The target is a response regulatory domain-containing protein from Alphaproteobacteria.

Target sequence: MTLMPETIDHSGELSGKRIMLLEDEVLIAIDLAYAFEDAGAVAVTANSCDEALEEIEQGLPDAAVLDVNLGRGETCRPVAQKLRELGVPFFLHSGDFDRQGELINELGAKIIPKPTPAHRLVAAVVDLFDD

Starting binder sequence: SNMLREIAELLLRLLEKFIKIAEEMGDEEMVEELKEVHKKVKERPMKLSMFRFILNFLMEEAEELSEEEKEEVEELIEILDEKIKEAEAAEAAQ

A model of the two together, with the target as the first chain:
Amino acid sequence: MTLMPETIDHSGELSGKRIMLLEDEVLIAIDLAYAFEDAGAVAVTANSCDEALEEIEQGLPDAAVLDVNLGRGETCRPVAQKLRELGVPFFLHSGDFDRQGELINELGAKIIPKPTPAHRLVAAVVDLFDD
Amino acid sequence: SNMLREIAELLLRLLEKFIKIAEEMGDEEMVEELKEVHKKVKERPMKLSMFRFILNFLMEEAEELSEEEKEEVEELIEILDEKIKEAEAAEAAQ
């Protein structure tokens, strides 16, 4: 039996799942994608609503994590509305609950505050697929 | 595998050009961000979708550059975009 450096188990709890990550900050997006990939997911990252909608047309995600505020006054609203129409569950990832409260209530999705460690976001998404 | 390694190498070169531009602009926050992206590209193998995401981020940054600065990066962006498209097509055919 060879004692090799610790190997990451790729059979993780999200194996076979496509998870959309809408996030406009590149380093946050990379860290989230790594965490979801370490759990076995296919991470589909997008930095704008237009990019996210194009990715949805190419293939339906199983779930999504949507940054509410994408900069330049853009919010995740168009993507959230599209995913709701398609029956895809999603979380809102927000750092400004007070200013976003009306939008958050309108979208009717669970909220994960910023900052939250990436592994906690992964755990929240895993819970979506538990029976 | 050779496609993903070639893409990573091209992306690292593109990041180095953007770092140089950001340094010349005195944009210390962007320099730090780009250097950290560069480090993450080197630290572990990335999936093709992440290479696409990083290229899209850099293309968006390029829109804010002067015409002279755009000329410094546009050829490598085009080459990288073509390589990523080839890899995406190869994955779809599998």
């Amino acid at each position: 039996m060879t004692l090799m450096p610790e190997t990451i188990d790729h059979s993780g709890e999200l194996s076979g799942k496509r998870i959309m990550l809408l996030e406009d900050e590149v380093l946050i997006a990379i860290d989230l994608a790594y965490a979801f990939e370490d759990a076995g997911a296919v991470a589909v990252t997008a930095n704008s609503c237009d990019e996210a909608l194009e990715e949805i047309e190419q293939g339906l995600p199983d779930a999504a994590v949507l940054d509410v505020n994408l900069g330049r006054g853009e919010t995740c609203r168009p993507v959230a509305q599209k995913l709701r129409e398609l029956g895809v569950p999603f979380f809102l990832h927000s750092g400004d609950f007070d200013r976003q409260g009306e939008l958050i209530n309108e979208l009717g999705a669970k909220i994960i505050p910023k900052p939250t460690p990436a592994h906690r976001l992964v755990a929240a998404v895993v819970d979506l697929f538990d029976d | 595998s050779n496609m993903l390694r070639e893409i990573a190498e091209l992306l690292l070169r593109l990041l180095e050009k953007f770092i140089k531009i950001a340094e010349e602009m005195g944009d210390e926050e962007m320099v730090e961000e780009l250097k950290e992206v560069h480090k993450k590209v080197k630290e572990r193998p990335m999936k093709l979708s992440m290479f696409r995401f990083i290229l899209n981020f850099l293309m968006e940054e390029a829109e804010e550059l002067s015409e002279e600065e755009k000329e410094e990066v546009e050829e490598l962006i085009e080459i990288l975009d073509e390589k990523i498209k080839e890899a995406e097509a190869a994955e779809a055919a599998q």

All the structures and effects below come from computer predictions, and none has been confirmed by experiment.

The first mutant changes Ser49 to Thr and Met50 to Leu, both in the binder's third helix, and predicted affinity increases. Ser49 hydrogen bonds to the backbone of target Ala43, whereas Thr49 only grazes the target strand from Ala43 to Thr45. Met50 rests against target Ile30, and Leu50 keeps that contact while also reaching Ala33 and Tyr34 on the same helix. The wider hydrophobic contact may outweigh the lost hydrogen bond, but the edits come together, so neither can claim the gain. Both are carried forward.

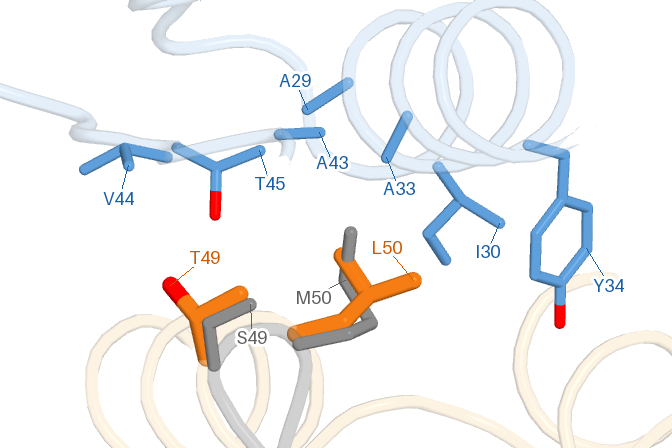
Ser49 to Thr and Met50 to Leu near target Ile30, Ala33, Tyr34 and Ala43 to Thr45, with old side chains in gray, new ones in orange and target residues in blue. Each close-up shows one of several predicted models, with close polar atoms joined by dashes; a bond that most other predictions lack is treated as absent in the text.

With Glu32 to Ala in the binder's second helix and Glu71 to Gly in its fourth, predicted affinity is essentially unchanged. Neither position makes lasting contact with the target before or after, so the interface has little to gain or lose. Both glutamates stay.

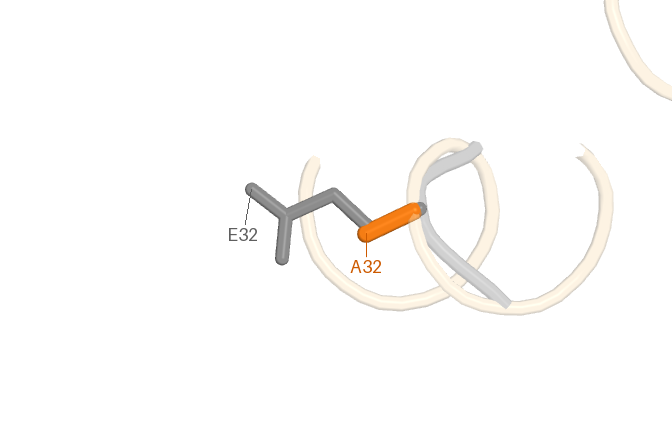
Glu32 to Ala, with no target residue near enough to draw.

Combining Lys40 to Tyr in the second helix with Phe53 to Leu in the third makes predicted affinity decrease sharply. Lys40 lies against target Leu27 and Ile30, forms a salt bridge with Asp31 and has a backbone hydrogen bond to Tyr34. Tyrosine keeps only the nonpolar contacts. Leu53 holds on to target Ala29 and Thr45 and adds Ile30, but gives up Val26, Ala46 and Asn47.

The binder's neighboring loop also rearranges: Arg44 loses its salt bridge to target Asp38 and Met46 leaves Ile30 and Tyr34, while Pro45 and Lys47 move onto Tyr34 and Lys47 pairs with Glu37. Removing a positive charge beside an acidic surface is a plausible cause, though the two edits cannot be separated. Both are dropped.

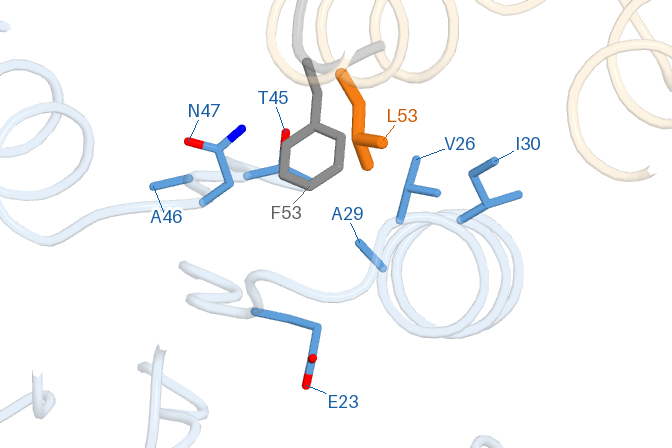
Phe53 to Leu among target Val26, Ala29, Ile30, Thr45, Ala46 and Asn47.

Changing Glu9 to Pro in the binder's first helix leaves predicted affinity about where it is. Neither residue has a steady contact with the target. Proline tends to disrupt helices, so this result should not be read as proof that the fold is unharmed. Glu9 is retained.

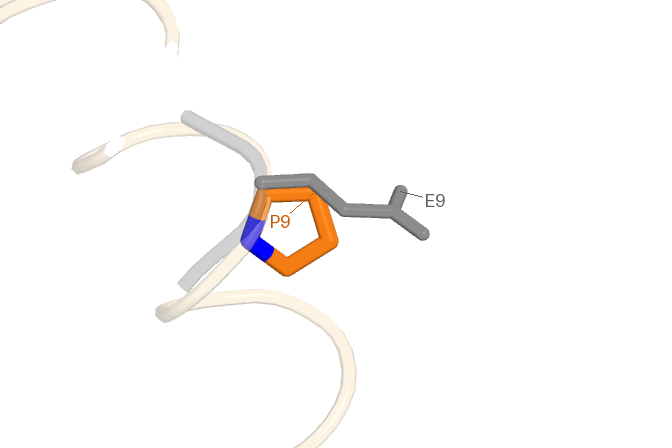
Glu9 to Pro, with no target residue close enough to appear.

Predicted affinity decreases when the binder's Phe53 is changed to Trp. The larger ring keeps phenylalanine's contacts with target Val26, Ala29, Thr45, Ala46 and Asn47, extends to Glu23, Asp24 and Glu25, and hydrogen bonds to the backbone of Glu23 and Ala46. The visible cost is that binder Leu50 comes away from target Tyr34. Touching more residues does not guarantee a better fit, and the extra bulk may keep the rest of the helix from settling. The edit is discarded.

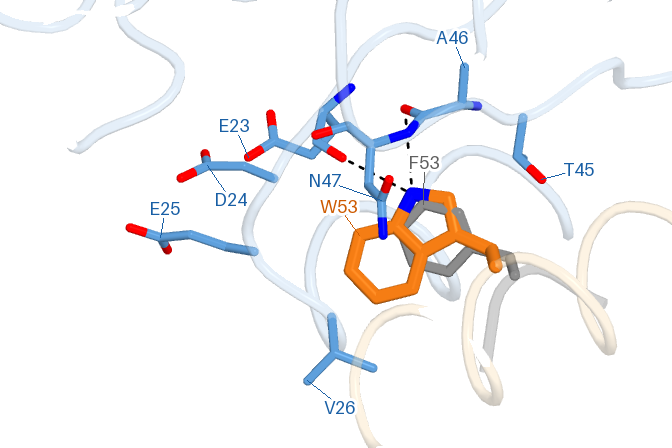
Phe53 to Trp beside target Glu23 to Val26 and Thr45 to Asn47.

The next mutant carries Lys47 to Arg in the loop before the third helix, plus Glu88 to Lys and Glu91 to Arg in the fourth helix, and predicted affinity increases. Arg47 keeps lysine's contact with target Glu37 and adds Val42. Glu88 has no steady partner, but Lys88 forms a salt bridge with target Glu55 and a hydrogen bond with Gln58. Position 91 makes no lasting contact with either side chain here.

Elsewhere, binder Thr49 gains a hydrogen bond to the backbone of target Thr45, Phe53 reaches Asp24, and Leu50 trades Tyr34 for Thr45. Replacing two negative charges with positive ones should suit this acidic target, although the gain belongs to the set as a whole. All three edits join the best design so far.

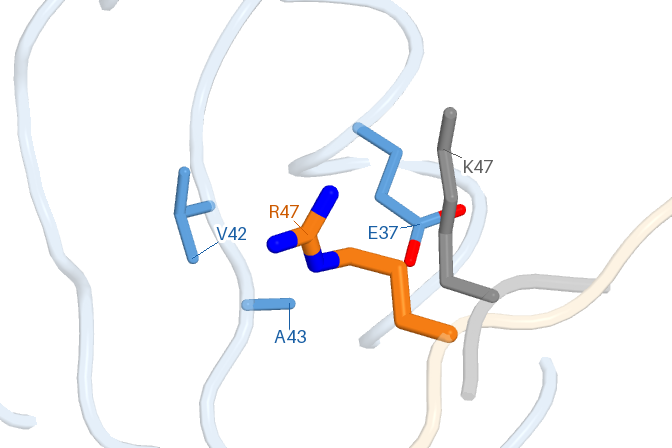
Lys47 to Arg next to target Glu37, Val42 and Ala43.

Arg52 to Trp, in the binder's third helix, brings a large decrease in predicted affinity. Arginine only brushes target Glu51, and tryptophan finds no steady partner. In the binder's loop, Arg47 takes over the salt bridge to target Glu37 from Arg44 and leaves Val42, while Met46 loses Ile30. These contacts do not really explain so large a drop. Losing a positive charge near the target's glutamates may matter, as may the bulk of the ring. Arg52 stays.

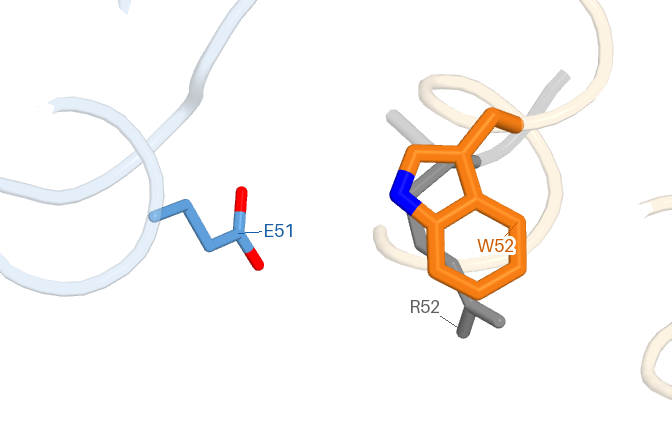
Arg52 to Trp near target Glu51.

When Ile54 in the same helix goes to Trp, predicted affinity decreases steeply. Isoleucine sits against target Ile30, while the mutant cannot be placed on the target with any confidence, so there are no new contacts to interpret. The likely problem is that the space beside this hydrophobic patch is too small for tryptophan. The edit is not kept.

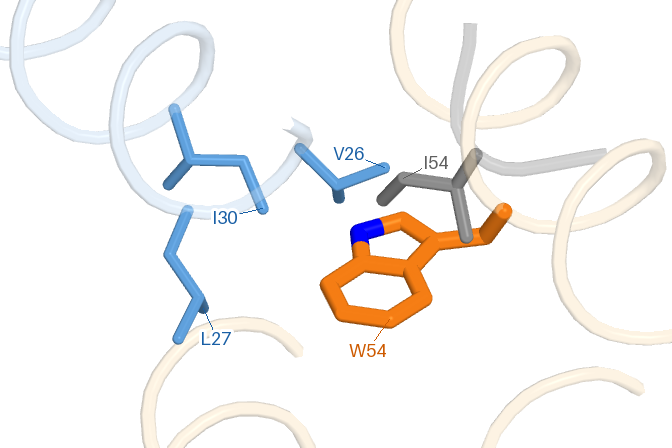
Ile54 to Trp with target Val26, Leu27 and Ile30.

Glu63 to Asn, farther along the binder's third helix, makes no appreciable difference to predicted affinity. Glutamate forms a salt bridge with Arg72 in a target loop, and asparagine loses it without a replacement. That pair seems to contribute little, as is common for salt bridges exposed to water. The best design so far keeps Glu63.

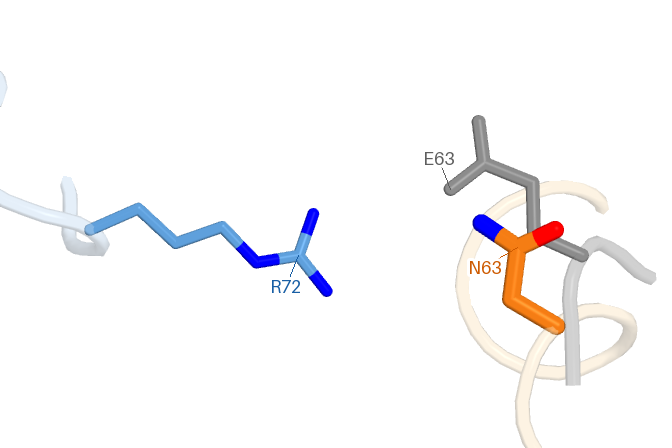
Glu63 to Asn opposite target Arg72.

Predicted affinity also holds steady with Phe57 to Trp in the third helix. Either ring lies against target Val26, and the only addition is a salt bridge between binder Arg47 and target Glu37. There appears to be room for a larger side chain here, but no reward for it, and Phe57 remains.

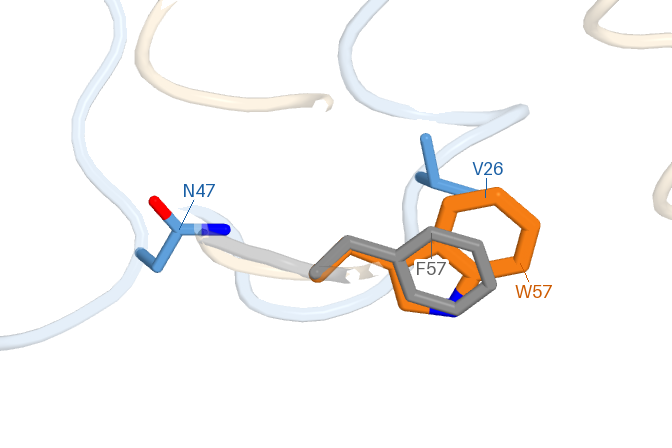
Phe57 to Trp beside target Val26 and Asn47.

Changing the binder's Ile54 to Arg causes predicted affinity to decrease greatly. As with tryptophan, the isoleucine that touches target Ile30 gives way to a side chain with which no reliable binding arrangement emerges. Positive charge is evidently not welcome everywhere on this acidic target. Both replacements are much longer than isoleucine, which suggests that the position needs something compact, and arginine would also put a charge against nonpolar surface. Ile54 stays.

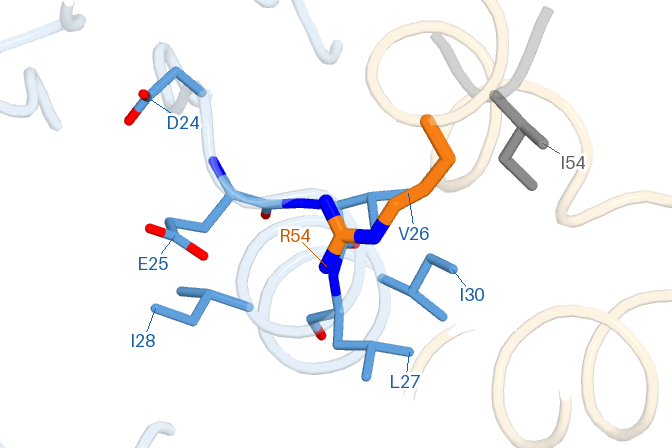
Ile54 to Arg laid onto the earlier design's pose, with target Asp24 to Ile28 and Ile30.

With the binder's Phe53 changed to Val, predicted affinity increases. Phenylalanine at this stage spreads over target Glu23 to Val26, Ala29 and Thr45 to Asn47, and valine keeps only the Thr45 to Asn47 stretch. Around it, binder Thr49 now nestles against target Thr45 and Glu55, and Lys40 shifts from Leu27 to Tyr34. Binder Glu33 lets go of target Val26, and Arg47 of Glu37.

A smaller side chain may let the third helix sit more comfortably along the target strand, which would also fit the decrease with tryptophan. Leucine is smaller too, but it appears only alongside Lys40 to Tyr, so its own effect is unknown. Val53 is carried forward.

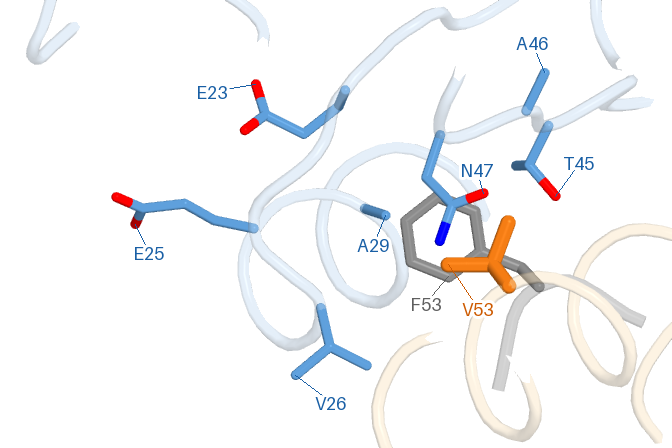
Phe53 to Val with target Glu23, Glu25, Val26, Ala29 and Thr45 to Asn47.

A mutant with Lys40 to Arg, Arg44 to Lys and Phe57 to Ala shows about the same predicted affinity as the best design so far. Arg40 preserves the salt bridge to target Asp31, the backbone hydrogen bond to Tyr34 and the contact with Ile30, though it no longer leans on Tyr34. Lys44 still touches Tyr34 but loses the salt bridges to target Glu37 and Asp38. Ala57 barely reaches target Val26 and Asn47.

Binder Leu50 gains target Ala29, while Met46 loses Tyr34 and Ile54 loses Ile30. Unless the edits offset one another, neither the ring at 57 nor the particular salt bridges from 44 are essential when both positive charges remain. None of the edits is adopted.

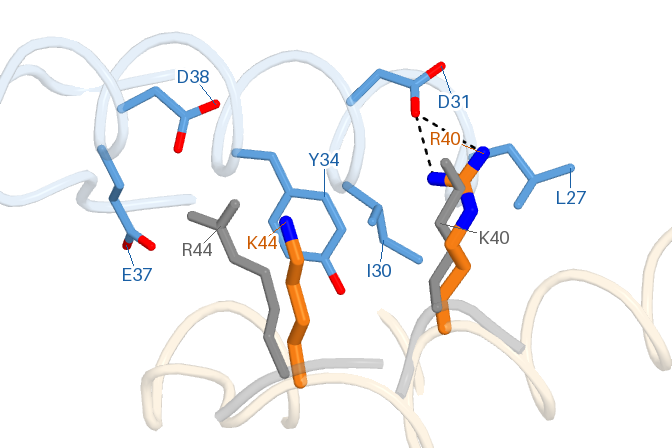
Lys40 to Arg and Arg44 to Lys facing target Ile30, Asp31, Tyr34, Glu37 and Asp38.

Pairing Val37 to Phe in the second helix with Thr49 to Leu in the third gives a large decrease in predicted affinity. Binder Val37 sits on target Val26 and Leu27, and Thr49 hydrogen bonds to target Thr45 through both backbone and side chain while touching Glu55. The mutant has no trustworthy placement on the target. Phenylalanine could crowd the hydrophobic patch, and leucine lacks threonine's hydroxyl, so either or both may be responsible. Neither is kept.

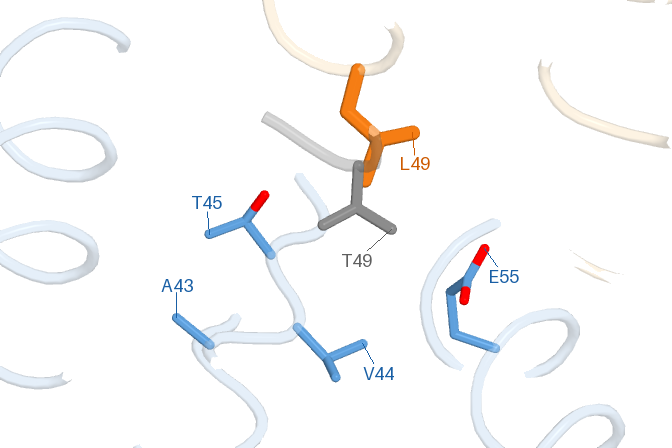
Thr49 to Leu laid onto the earlier design's pose, beside target Ala43 to Thr45 and Glu55.

Lys88 to Leu, in the binder's fourth helix, has little effect on predicted affinity. Lysine's salt bridges to target Glu54 and Glu55 disappear, leaving leucine just skimming Glu55. However, binder Arg52 now pairs with target Glu51, Glu54 and Glu55. It probably compensates, suggesting that this acidic cluster can be met from more than one position. Lys88 is retained.

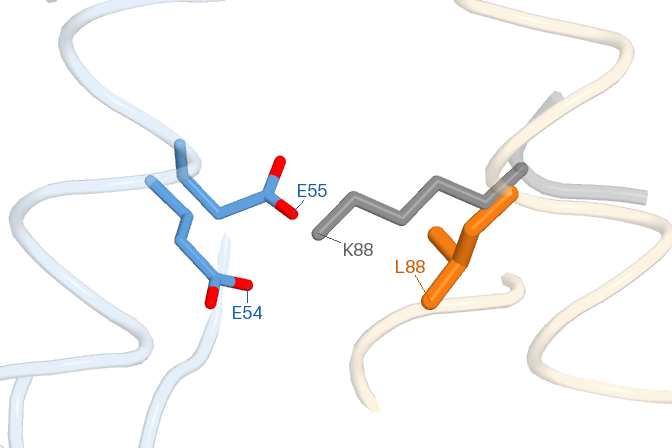
Lys88 to Leu near target Glu54 and Glu55.

Predicted affinity decreases heavily for the combination of Arg52 to Trp, Glu63 to Asn and Lys88 to Arg. Binder position 52 loses its contact with target Glu51, position 63 its salt bridge with Arg72, and position 88 its salt bridges with Glu54 and Glu55, even though arginine is still positive. On the earlier design, Arg52 to Trp alone causes a similar drop and Glu63 to Asn alone is neutral, so tryptophan is the main suspect. Lys88 to Arg is not tested separately. All three are discarded.

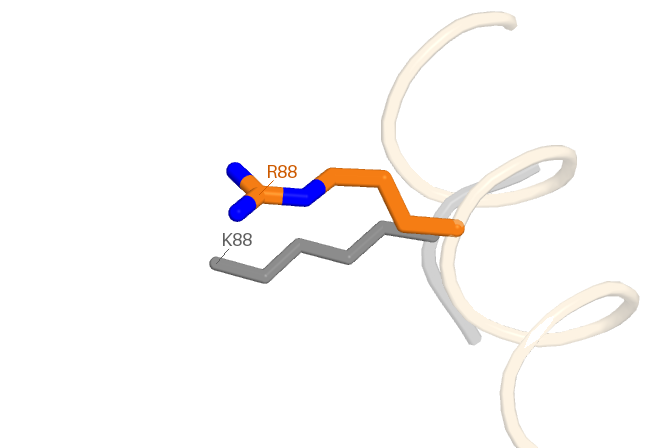
Lys88 to Arg, with the old binder laid onto the new pose and no target residue near enough to draw.

Changing the binder's Thr49 to Ile makes predicted affinity decrease. Isoleucine touches target Val44, Thr45 and Glu55, but threonine's hydrogen bonds to Thr45 are gone, as is the backbone hydrogen bond from binder Leu50. Binder Lys40 also loses its packing on target Tyr34, and Arg47 leaves Val42. New contacts from Leu50 to target Tyr34 and from Glu60 to target Arg72 do not make up the difference. Since both side chains branch at the same carbon, the result points to the hydroxyl, and perhaps the smaller size, as threonine's advantage. Thr49 stays.

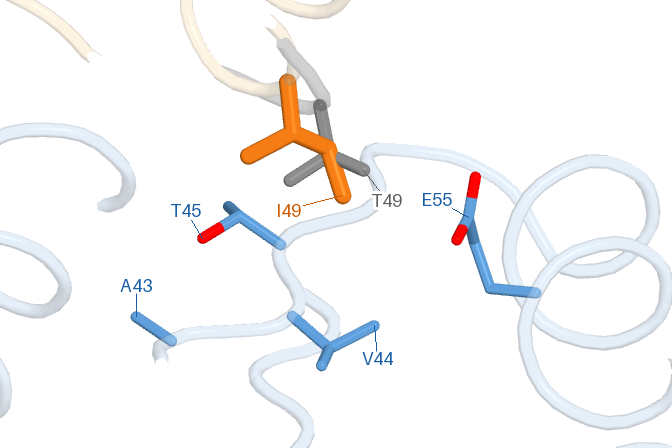
Thr49 to Ile against target Ala43, Val44, Thr45 and Glu55.

For Glu36 to Tyr, Val37 to Leu and Lys40 to Met, all in the binder's second helix, the decrease in predicted affinity is large. Tyr36 touches target Leu27 just as glutamate does, and Leu37 keeps Val26 but loses Leu27. Met40 retains only target Ile30, giving up the salt bridge to Asp31 and its hold on Tyr34.

The binder shifts on the target, with Arg44 losing its salt bridges to Glu37 and Asp38 and Met46 losing Ile30. Binder Arg47 moves to target Tyr34 and Asp38, and Thr49 to Glu37. No single edit can be blamed, but this echoes the large drop in the other mutant that removes the charge at 40. The edits are dropped.

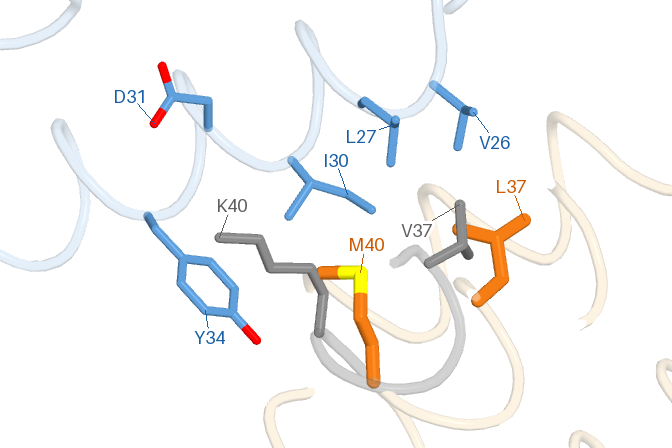
Val37 to Leu and Lys40 to Met near target Val26, Leu27, Ile30, Asp31 and Tyr34.

Leu50 to Ser in the third helix makes predicted affinity decrease substantially. Leucine spans target Ile30, Ala33 and Thr45, with a backbone hydrogen bond to Thr45, whereas serine touches only Tyr34. The binder slides into a different position: Lys40 trades target Tyr34 for Leu27, Arg44 switches from Glu37 to Asp31, and Glu33 returns to Val26. A small polar side chain presumably cannot fill the space between the target's helix and strand, leaving the binder poorly anchored. Leu50 is kept.

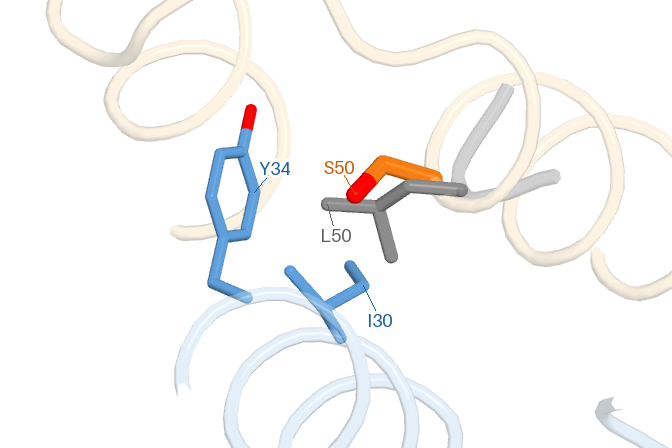
Leu50 to Ser near target Ile30 and Tyr34, with the old binder laid onto the new pose.

The best design overall carries Lys47 to Arg, Ser49 to Thr, Met50 to Leu, Phe53 to Val, Glu88 to Lys and Glu91 to Arg. Its predicted affinity is far higher than that of the starting binder, and its interface is modelled with confidence. In this complex, binder Arg91 also forms a salt bridge with target Glu55.

Final binder sequence: SNMLREIAELLLRLLEKFIKIAEEMGDEEMVEELKEVHKKVKERPMRLTLFRVILNFLMEEAEELSEEEKEEVEELIEILDEKIKEAKAARAAQ

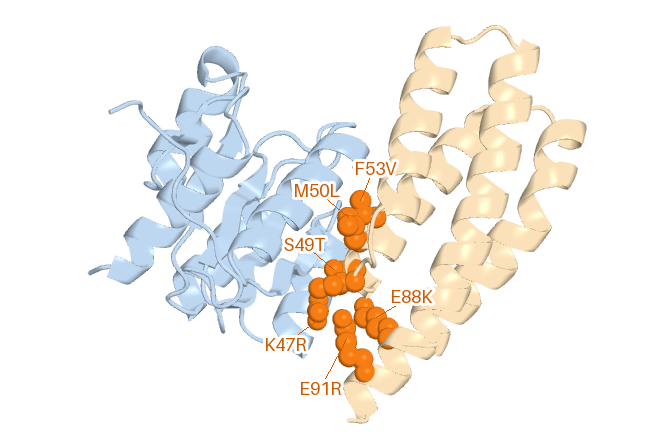
The whole final complex, with the target in pale blue, the binder in pale orange and side chains that differ from the start as orange spheres.

For this target, the predictions favor a hydrophobic center of modest-sized side chains. Binder Leu50 fits between target Ile30, Ala33 and Thr45, with Ile54 and Met46 also at Ile30 and Val37 on Val26 and Leu27. Along the target strand, they favor threonine at 49 to hydrogen bond with Thr45, and valine over an aromatic ring at 53.

Around that center, they favor positive charge: lysine or arginine at binder position 40 for target Asp31, a basic residue at 44 near Glu37 and Asp38, and Arg52, supported by Lys88 and Arg91, facing Glu51, Glu54 and Glu55. Binder positions 9, 32, 57, 63 and 71 appear tolerant of the changes tried, as does 88 of leucine.

The changes to avoid, on these predictions, are tryptophan at 52, 53 or 54, arginine at 54, serine at 50 and a larger nonpolar side chain at 49. Enlarging 37 or removing the charge at 40 also looks risky, although that evidence comes only from combined edits.